# A helical minibinder for an Erwinia heme-binding protein

The starting design is a 70-residue minibinder with three helices, and the prediction cannot say with any confidence where it sits on its target, a heme-binding protein from Erwinia. Every structure and outcome described here is computed, and none is measured.

Target sequence, possibly a single domain of the protein: MSGYNAVVSSQPEGWSDKTVASQIQPSRSFKLADALLLGQFVREHAAEFGVPVVFSMVDAQGTQRHFFSMDHAMLISHQLAYQKAWTAASLRMTTEKLGQQVQPDMELAGLQYTPGICCIGGGLPFWSGGQLLGAVGVSGGRVYQDIAIARFALAQFSRTRYPLEYSHHYKELACIQAQRG

Starting binder: SEEERLKRYLRRFERELLEQFRERAPGSPAYDAFERKIQSIINSNRSPEELAEDAIDFIDELDEILARAQ

This is the structural model for those sequences.
């Protein structure tokens, strides 16, 4: 009896019951209301750019949680917005970065031919507390506009709703330039 | 033009961001530096794509500082 319980209950020195208990924290859930709010920010920033876009948001499992098409958005953007979001969530990588990594001399060059993968910028994953919450996909303008709209919306969400973690553009660009240079 | 629309957007956005900066990090010595940085972006002779990328980088840098202030 004592040997069995002692082996099961022992902890490494330096660990306490308080430390173990504090590690059991609820993970953040990205609710429908959060997806709607993020979508509202995307729509508002797209209007400021003067660009009609399509928005898609998928969760960490790749399930689309919210989608809209602004009036006059291009037909192809309906498919691309979803594909950008899905690709970003699946690879945990922006579609802009992926587009640079599928160039002919890069290791992932073949990935661009995989059905459902979109290598055009405008797909951005986001996290909270290290947990992937999902990804956003924006399509309708030029690539830089799609990226900027998505980034501005995520930043606004992070400042006004609760903090998100997502790739910082200037840090990502510096890494990419070093690879090419 | 697209450049003029983006610069007008950035001026409005600057006001909103700097107000949040004052609220979250009152008295920060970085305030004037950030104001000068976005004015430099607005007054630059760059393509609309370059201006958008500069604005994204500025927002990311500001958000990092605001996150550390909280």
């Amino acid at each position: 009896m004592s040997g069995y319980n002692a082996v099961v209950s022992s902890q490494p020195e330096g660990w306490s019951d308080k430390t173990v208990a504090s590690q059991i924290q609820p993970s953040r859930s990205f609710k429908l209301a959060d997806a709607l709010l993020l979508g509202q920010f995307v729509r508002e920033h797209a209007a400021e750019f003067g660009v009609p876009v399509v928005f898609s948001m998928v969760d960490a499992q790749g399930t689309q949680r919210h989608f809209f098409s602004m009036d006059h958005a291009m037909l192809i953007s309906h498919q691309l917005a979803y594909q950008k979001a899905w690709t970003a969530a699946s690879l945990r990588m922006t579609t802009e970065k992926l587009g640079q990594q599928v160039q002919p001399d890069m290791e992932l060059a073949g990935l661009q031919y995989t059905p459902g993968i979109c290598c055009i910028g405008g797909g951005l994953p986001f996290w909270s507390g290290g947990q992937l919450l999902g990804a956003v996909g924006v399509s309708g303008g030029r690539v830089y506009q799609d990226i900027a709209i998505a980034r501005f919306a995520l930043a606004q969400f992070s400042r006004t709703r609760y903090p998100l973690e997502y790739s910082h553009h200037y840090k990502e660009l510096a890494c990419i330039q070093a690879q090419r240079g | 033009s697209e450049e003029e629309r983006l610069k007008r957007y950035l001026r409005r956005f600057e006001r909103e961001l700097l107000e949040q900066f004052r609220e979250r990090a009152p008295g920060s010595p970085a305030y004037d530096a950030f104001e000068r940085k976005i004015q430099s972006i607005i007054n630059s002779n760059r393509s609309p794509e370059e201006l958008a990328e500069d604005a994204i980088d500025f927002i990311d840098e500001l958000d990092e500082i605001l996150a550390r202030a909280q």

Each trial mutates the current lead, the best design so far, and is compared with it.

## The binder's third helix

Trial 1 puts asparagine in place of the binder's Asp57, which has no assignable contacts because the design has no reliable placement. The ranking is about the same, and the mutation is not kept. The binder remains unplaced, so removing this charge tells us little.

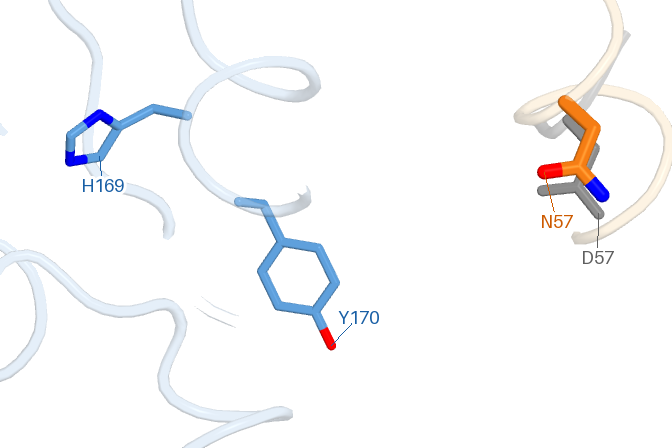
Asparagine in place of Asp57 near target His169 and Tyr170, with the old side chain gray, the new one orange and target residues blue. Throughout, dashed lines are the polar contacts of just the one model drawn; only those that persist from model to model count as bonds in the text.

Trial 2 tries isoleucine in place of Pro48, at the start of the helix and likewise without known partners. This design ranks lower, and its position is still uncertain. Proline often suits the first turn of a helix, so the cost may lie in the binder's own fold.

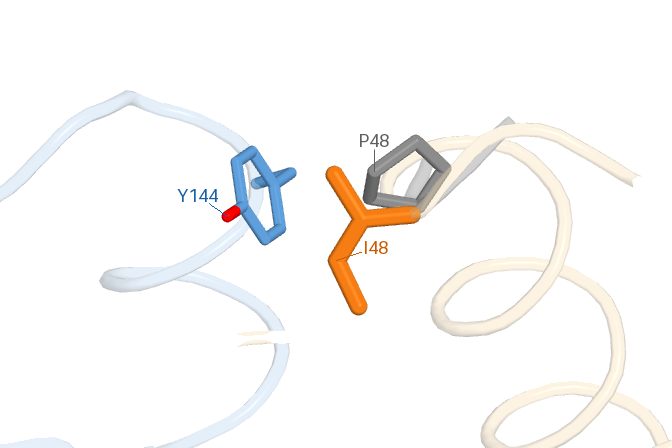
Isoleucine in place of Pro48, with target Tyr144.

In trial 3, glutamine stands in place of Asp60, another residue with no dependable contacts. The result is inferior by the score. No trustworthy pose emerges, so we can only suspect that the negative charge is useful.

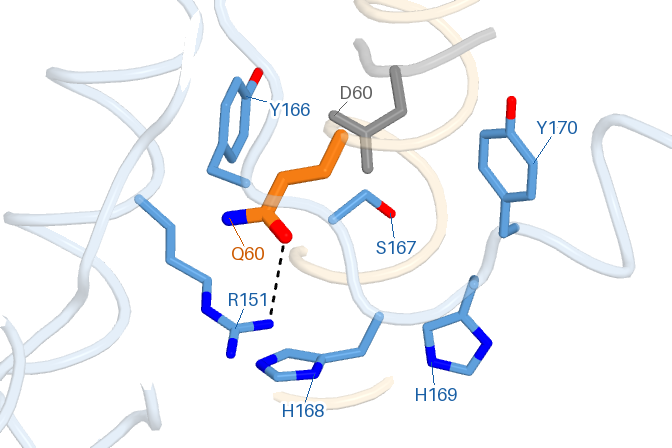
Glutamine in place of Asp60, with target Arg151, Tyr166 and neighboring residues.

Trial 4 introduces phenylalanine in place of Ile59, whose partners are also undefined. It ranks below the current lead, again without a settled position. The ring may be too bulky, though there are no contacts to test that idea against.

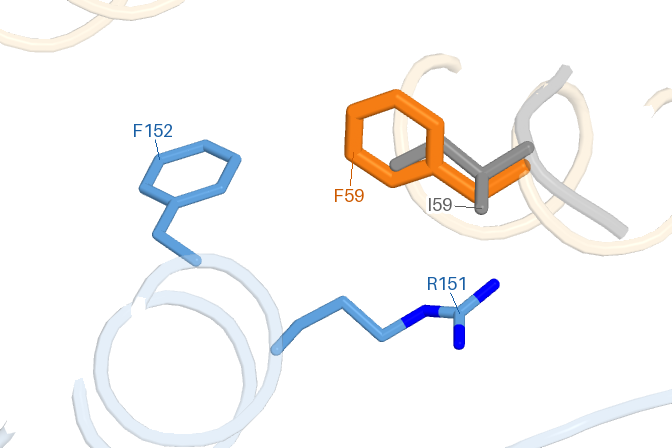
Phenylalanine in place of Ile59 beside target Arg151 and Phe152, with the old binder laid onto the new pose.

Trial 5 puts aspartate in place of the binder's Glu49, shortening an acid with no established target contact. The variant is predicted to bind worse and stays unplaced. Aspartate is generally the poorer helix former, which could contribute.

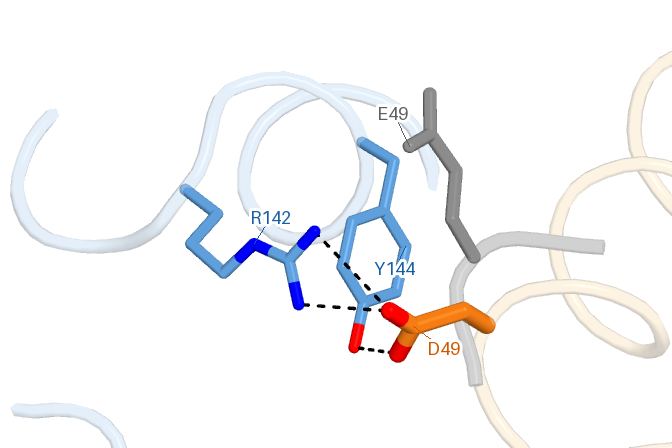
Aspartate in place of Glu49, with target Arg142 and Tyr144.

## The binder's first helix

Trial 6 tests isoleucine in place of Phe13, whose ring has no reliable partner on the target. The ranking hardly moves, and the docking is still unresolved. The starting design remains the current lead.

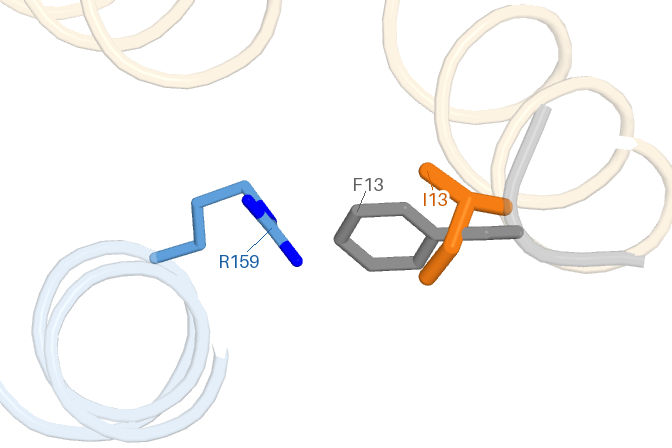
Isoleucine in place of Phe13 near target Arg159, with the old binder laid onto the new pose.

Trial 7 combines aspartate in place of Glu2 with isoleucine in place of Tyr9, neither of which has defined contacts beforehand. The pair ranks higher and becomes the current lead. Now the binder has a credible pose. Asp2 hydrogen-bonds to target Tyr144 and Gln145 and rests against the tyrosine, while Ile9 packs against target Glu48, Phe49 and Phe152. A compact hydrophobic side chain plausibly fits by those two phenylalanines more easily than tyrosine does, but the mutations arrive together and neither can be credited alone.

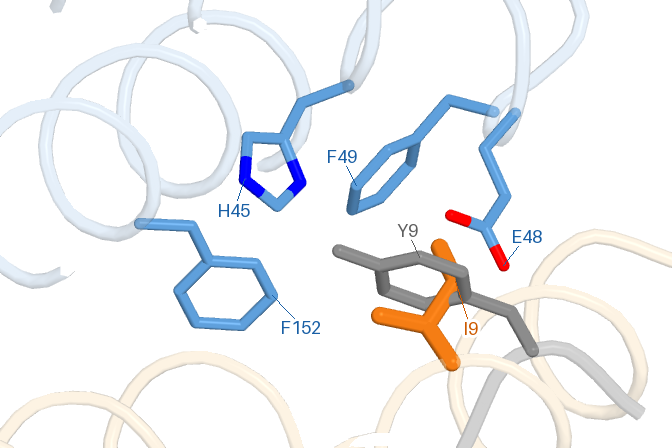
Isoleucine in place of Tyr9, with target His45, Glu48, Phe49 and Phe152.

## Along the face of the third helix

Trial 8 places valine in place of Ile56, which lies against target Ile147, Ala148 and Arg151. The design is predicted to bind more weakly. Although only one carbon is removed, the pose is no longer dependable. Isoleucine probably fills this largely nonpolar patch in a way that valine cannot.

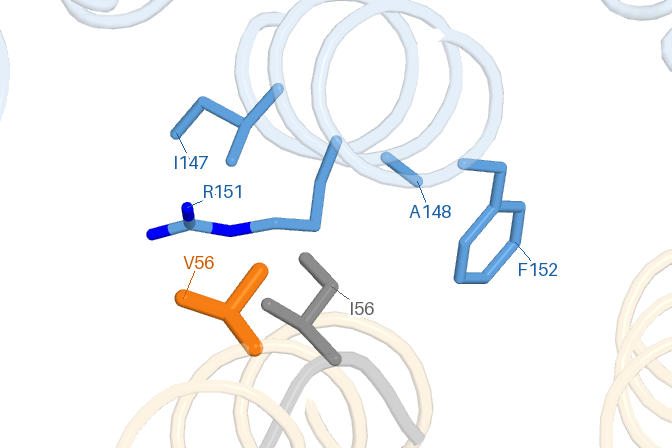
Valine in place of Ile56, with target Ile147, Ala148, Arg151 and Phe152.

Trial 9 pairs aspartate in place of the binder's Pro48 with glutamate in place of Asp60. The proline packs on target Tyr144, and Asp60 forms a salt bridge with target Arg151. Together the mutations rank lower, and the binder loses its defined placement. Aspartate may be a poor partner for the aromatic ring, or the longer glutamate may misalign the salt bridge. This trial cannot separate the two, although each position has also fared worse with a single substitution in the starting design.

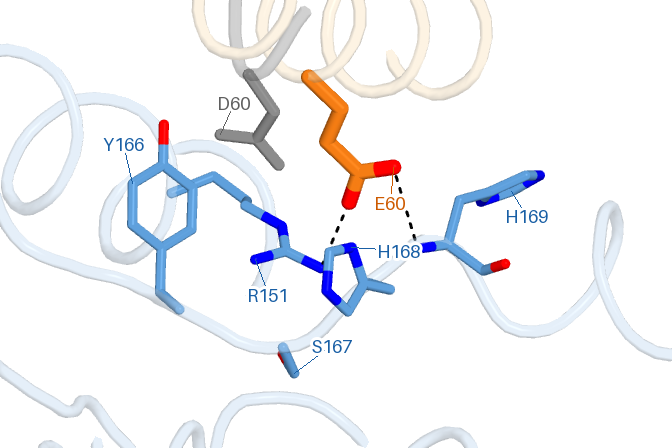
Glutamate in place of Asp60, with target Arg151, Tyr166 and neighboring residues.

Trial 10 brings glutamine in place of the binder's Glu49, which leans on target Tyr144. The variant is superior by the score and is carried forward. Gln49 keeps that contact, and binder Asp63 gains a salt bridge with target Arg151. Meanwhile Asp2 gives up its hydrogen bonds to Tyr144 and Gln145, and binder Leu6 leaves target Phe152, so those interactions appear dispensable. A neutral amide with the reach of glutamate may sit more comfortably against the tyrosine than either acid tried here.

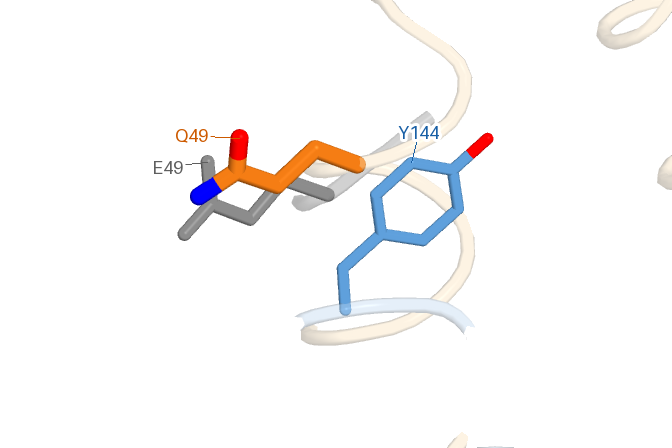
Glutamine in place of Glu49, with target Tyr144.

Trial 11 has histidine in place of Leu62, which makes no persistent contact with the target. The current lead ranks higher than this variant and is retained. His62 finds no steady partner either. Asp2 regains its hydrogen bond to target Tyr144, but the bridge from Asp63 to target Arg151 disappears. The effect is presumably indirect, perhaps because a polar ring disturbs packing within the binder.

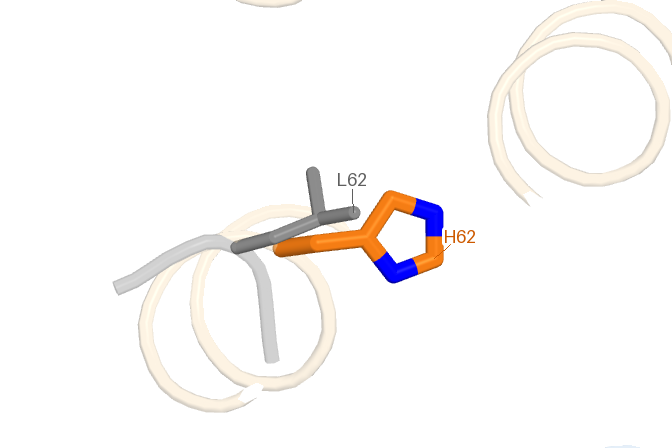
Histidine in place of Leu62, with no target residue close enough to draw.

Trial 12 sets phenylalanine in place of the binder's Gln49, the neighbor of target Tyr144. This design is predicted to bind far worse, and it can no longer be placed reliably. One might expect two aromatic rings to pair well, but the position seems to prefer a slimmer, flexible, polar side chain.

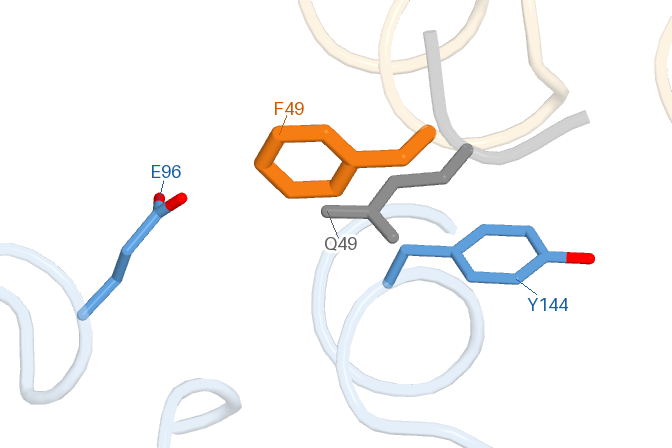
Phenylalanine in place of Gln49, with target Glu96 and Tyr144.

Trial 13 uses leucine in place of Ile59, which touches target Phe152. The design is predicted to bind more tightly and takes over as the current lead. Leu59 keeps Phe152 and also reaches target Arg151 and Ala155. At target Arg159, binder Glu19 gains a salt bridge while Leu17 and Gln20 lose their packing. Leucine has the same volume as isoleucine but branches farther from the backbone, so shape is the likely advantage. That also fits the poorer showing of the larger phenylalanine, albeit in an unplaced design.

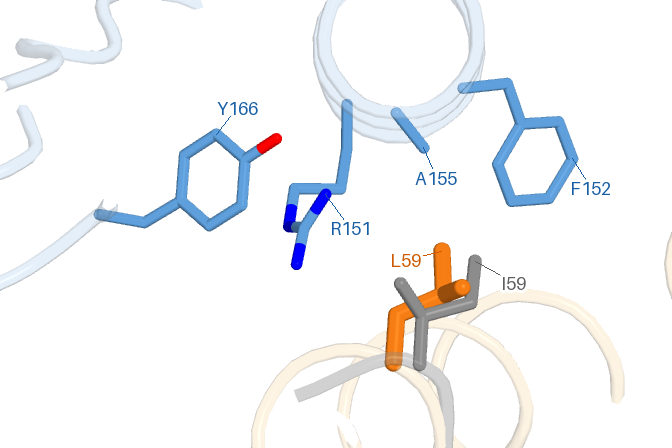
Leucine in place of Ile59, with target Arg151, Phe152, Ala155 and Tyr166.

## The first and second helices

Trial 14 reverses a charge in the first helix, with lysine in place of Glu16. The glutamate packs on target Arg159 and shares a backbone hydrogen bond with it. The mutant ranks far lower. Lys16 loses the arginine and only grazes target Gln156, most likely because the two positive side chains repel each other.

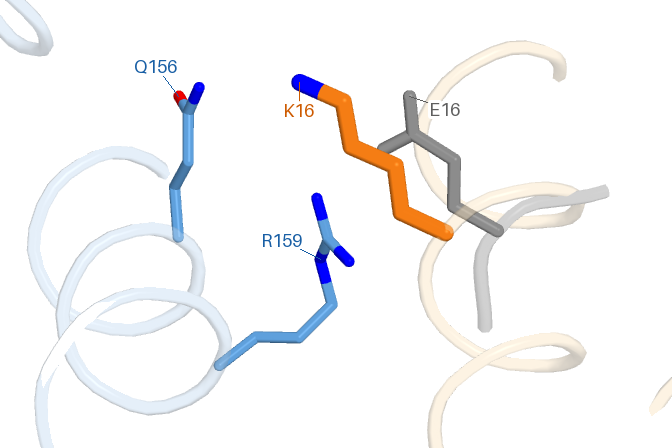
Lysine in place of Glu16, with target Gln156 and Arg159.

Trial 15 puts alanine in place of Ser40, a second-helix residue with no lasting target contact. The design is predicted to bind better, and the mutation is kept. Ala40 also stays clear of the target, yet the contacts at target Arg159 rearrange: Glu16 takes over the salt bridge from Glu19, and Gln20 packs there again. Alanine favors helices more than serine does and may steady the fold, but no direct contact explains the gain.

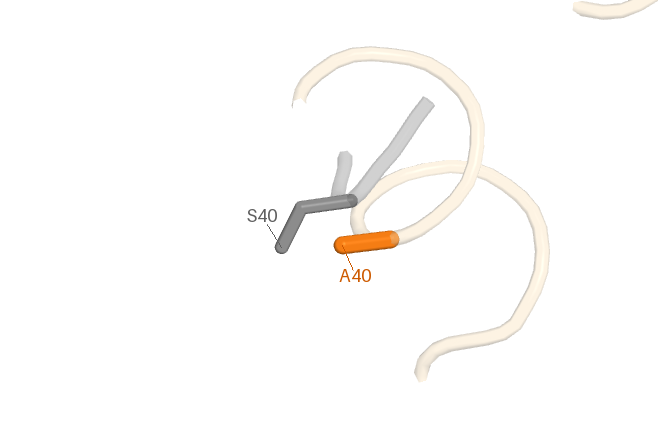
Alanine in place of Ser40, with no target residue close enough to draw.

## The whole interface

The design from trial 15 is the best of the run. It carries Asp2, Ile9, Ala40, Gln49 and Leu59, ranks far higher than the start, and has a confidently predicted interface.

Final binder: SDEERLKRILRRFERELLEQFRERAPGSPAYDAFERKIQAIINSNRSPQELAEDAIDFLDELDEILARAQ

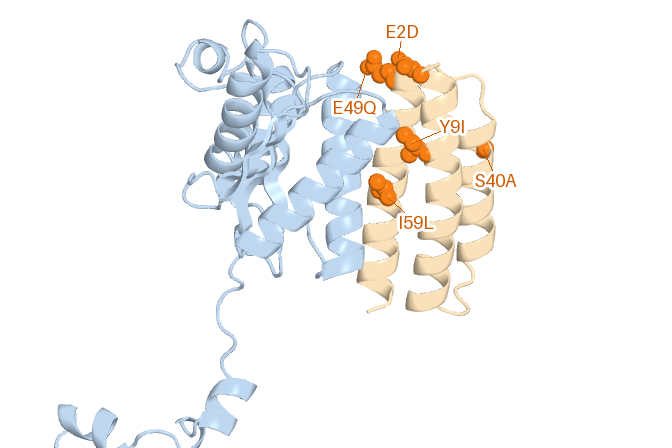
The final complex, with the target pale blue, the binder pale orange and the side chains that differ from the start as orange spheres.

The predictions favor a binder that lays two helices over a hydrophobic patch on the target, formed by Phe49, Ile147, Ala148, Phe152 and Ala155. From the first helix, Arg5, Leu6 and Ile9 cover target Phe49, and Phe13 meets target His45. Ile9, Phe13, Ala55 and Leu59 gather around target Phe152, with Ile56 alongside on Ile147 and Ala148. The preferred side chains are isoleucine at 56 and leucine at 59, while the support for isoleucine at 9 comes from a paired mutation. Target Tyr144 is covered by the binder's Pro48, Gln49 and Ala52, with proline and the neutral glutamine the favored choices at 48 and 49.

Around this core, the models favor complementary charges: binder Asp60 and Asp63 against target Arg151, Glu16 against Arg159, and Arg12 against target Glu48. Binder Glu53 remains close to the like-charged target Glu96, a possible liability that no trial tests.

The predictions argue most strongly against lysine at binder position 16 and an aromatic ring at 49. They also disfavor shortening Ile56, enlarging residue 59 to phenylalanine, and replacing Pro48 or Asp60. Away from the interface, they prefer alanine to serine at 40 and leucine to histidine at 62, probably because those residues support the helices that present the binding face.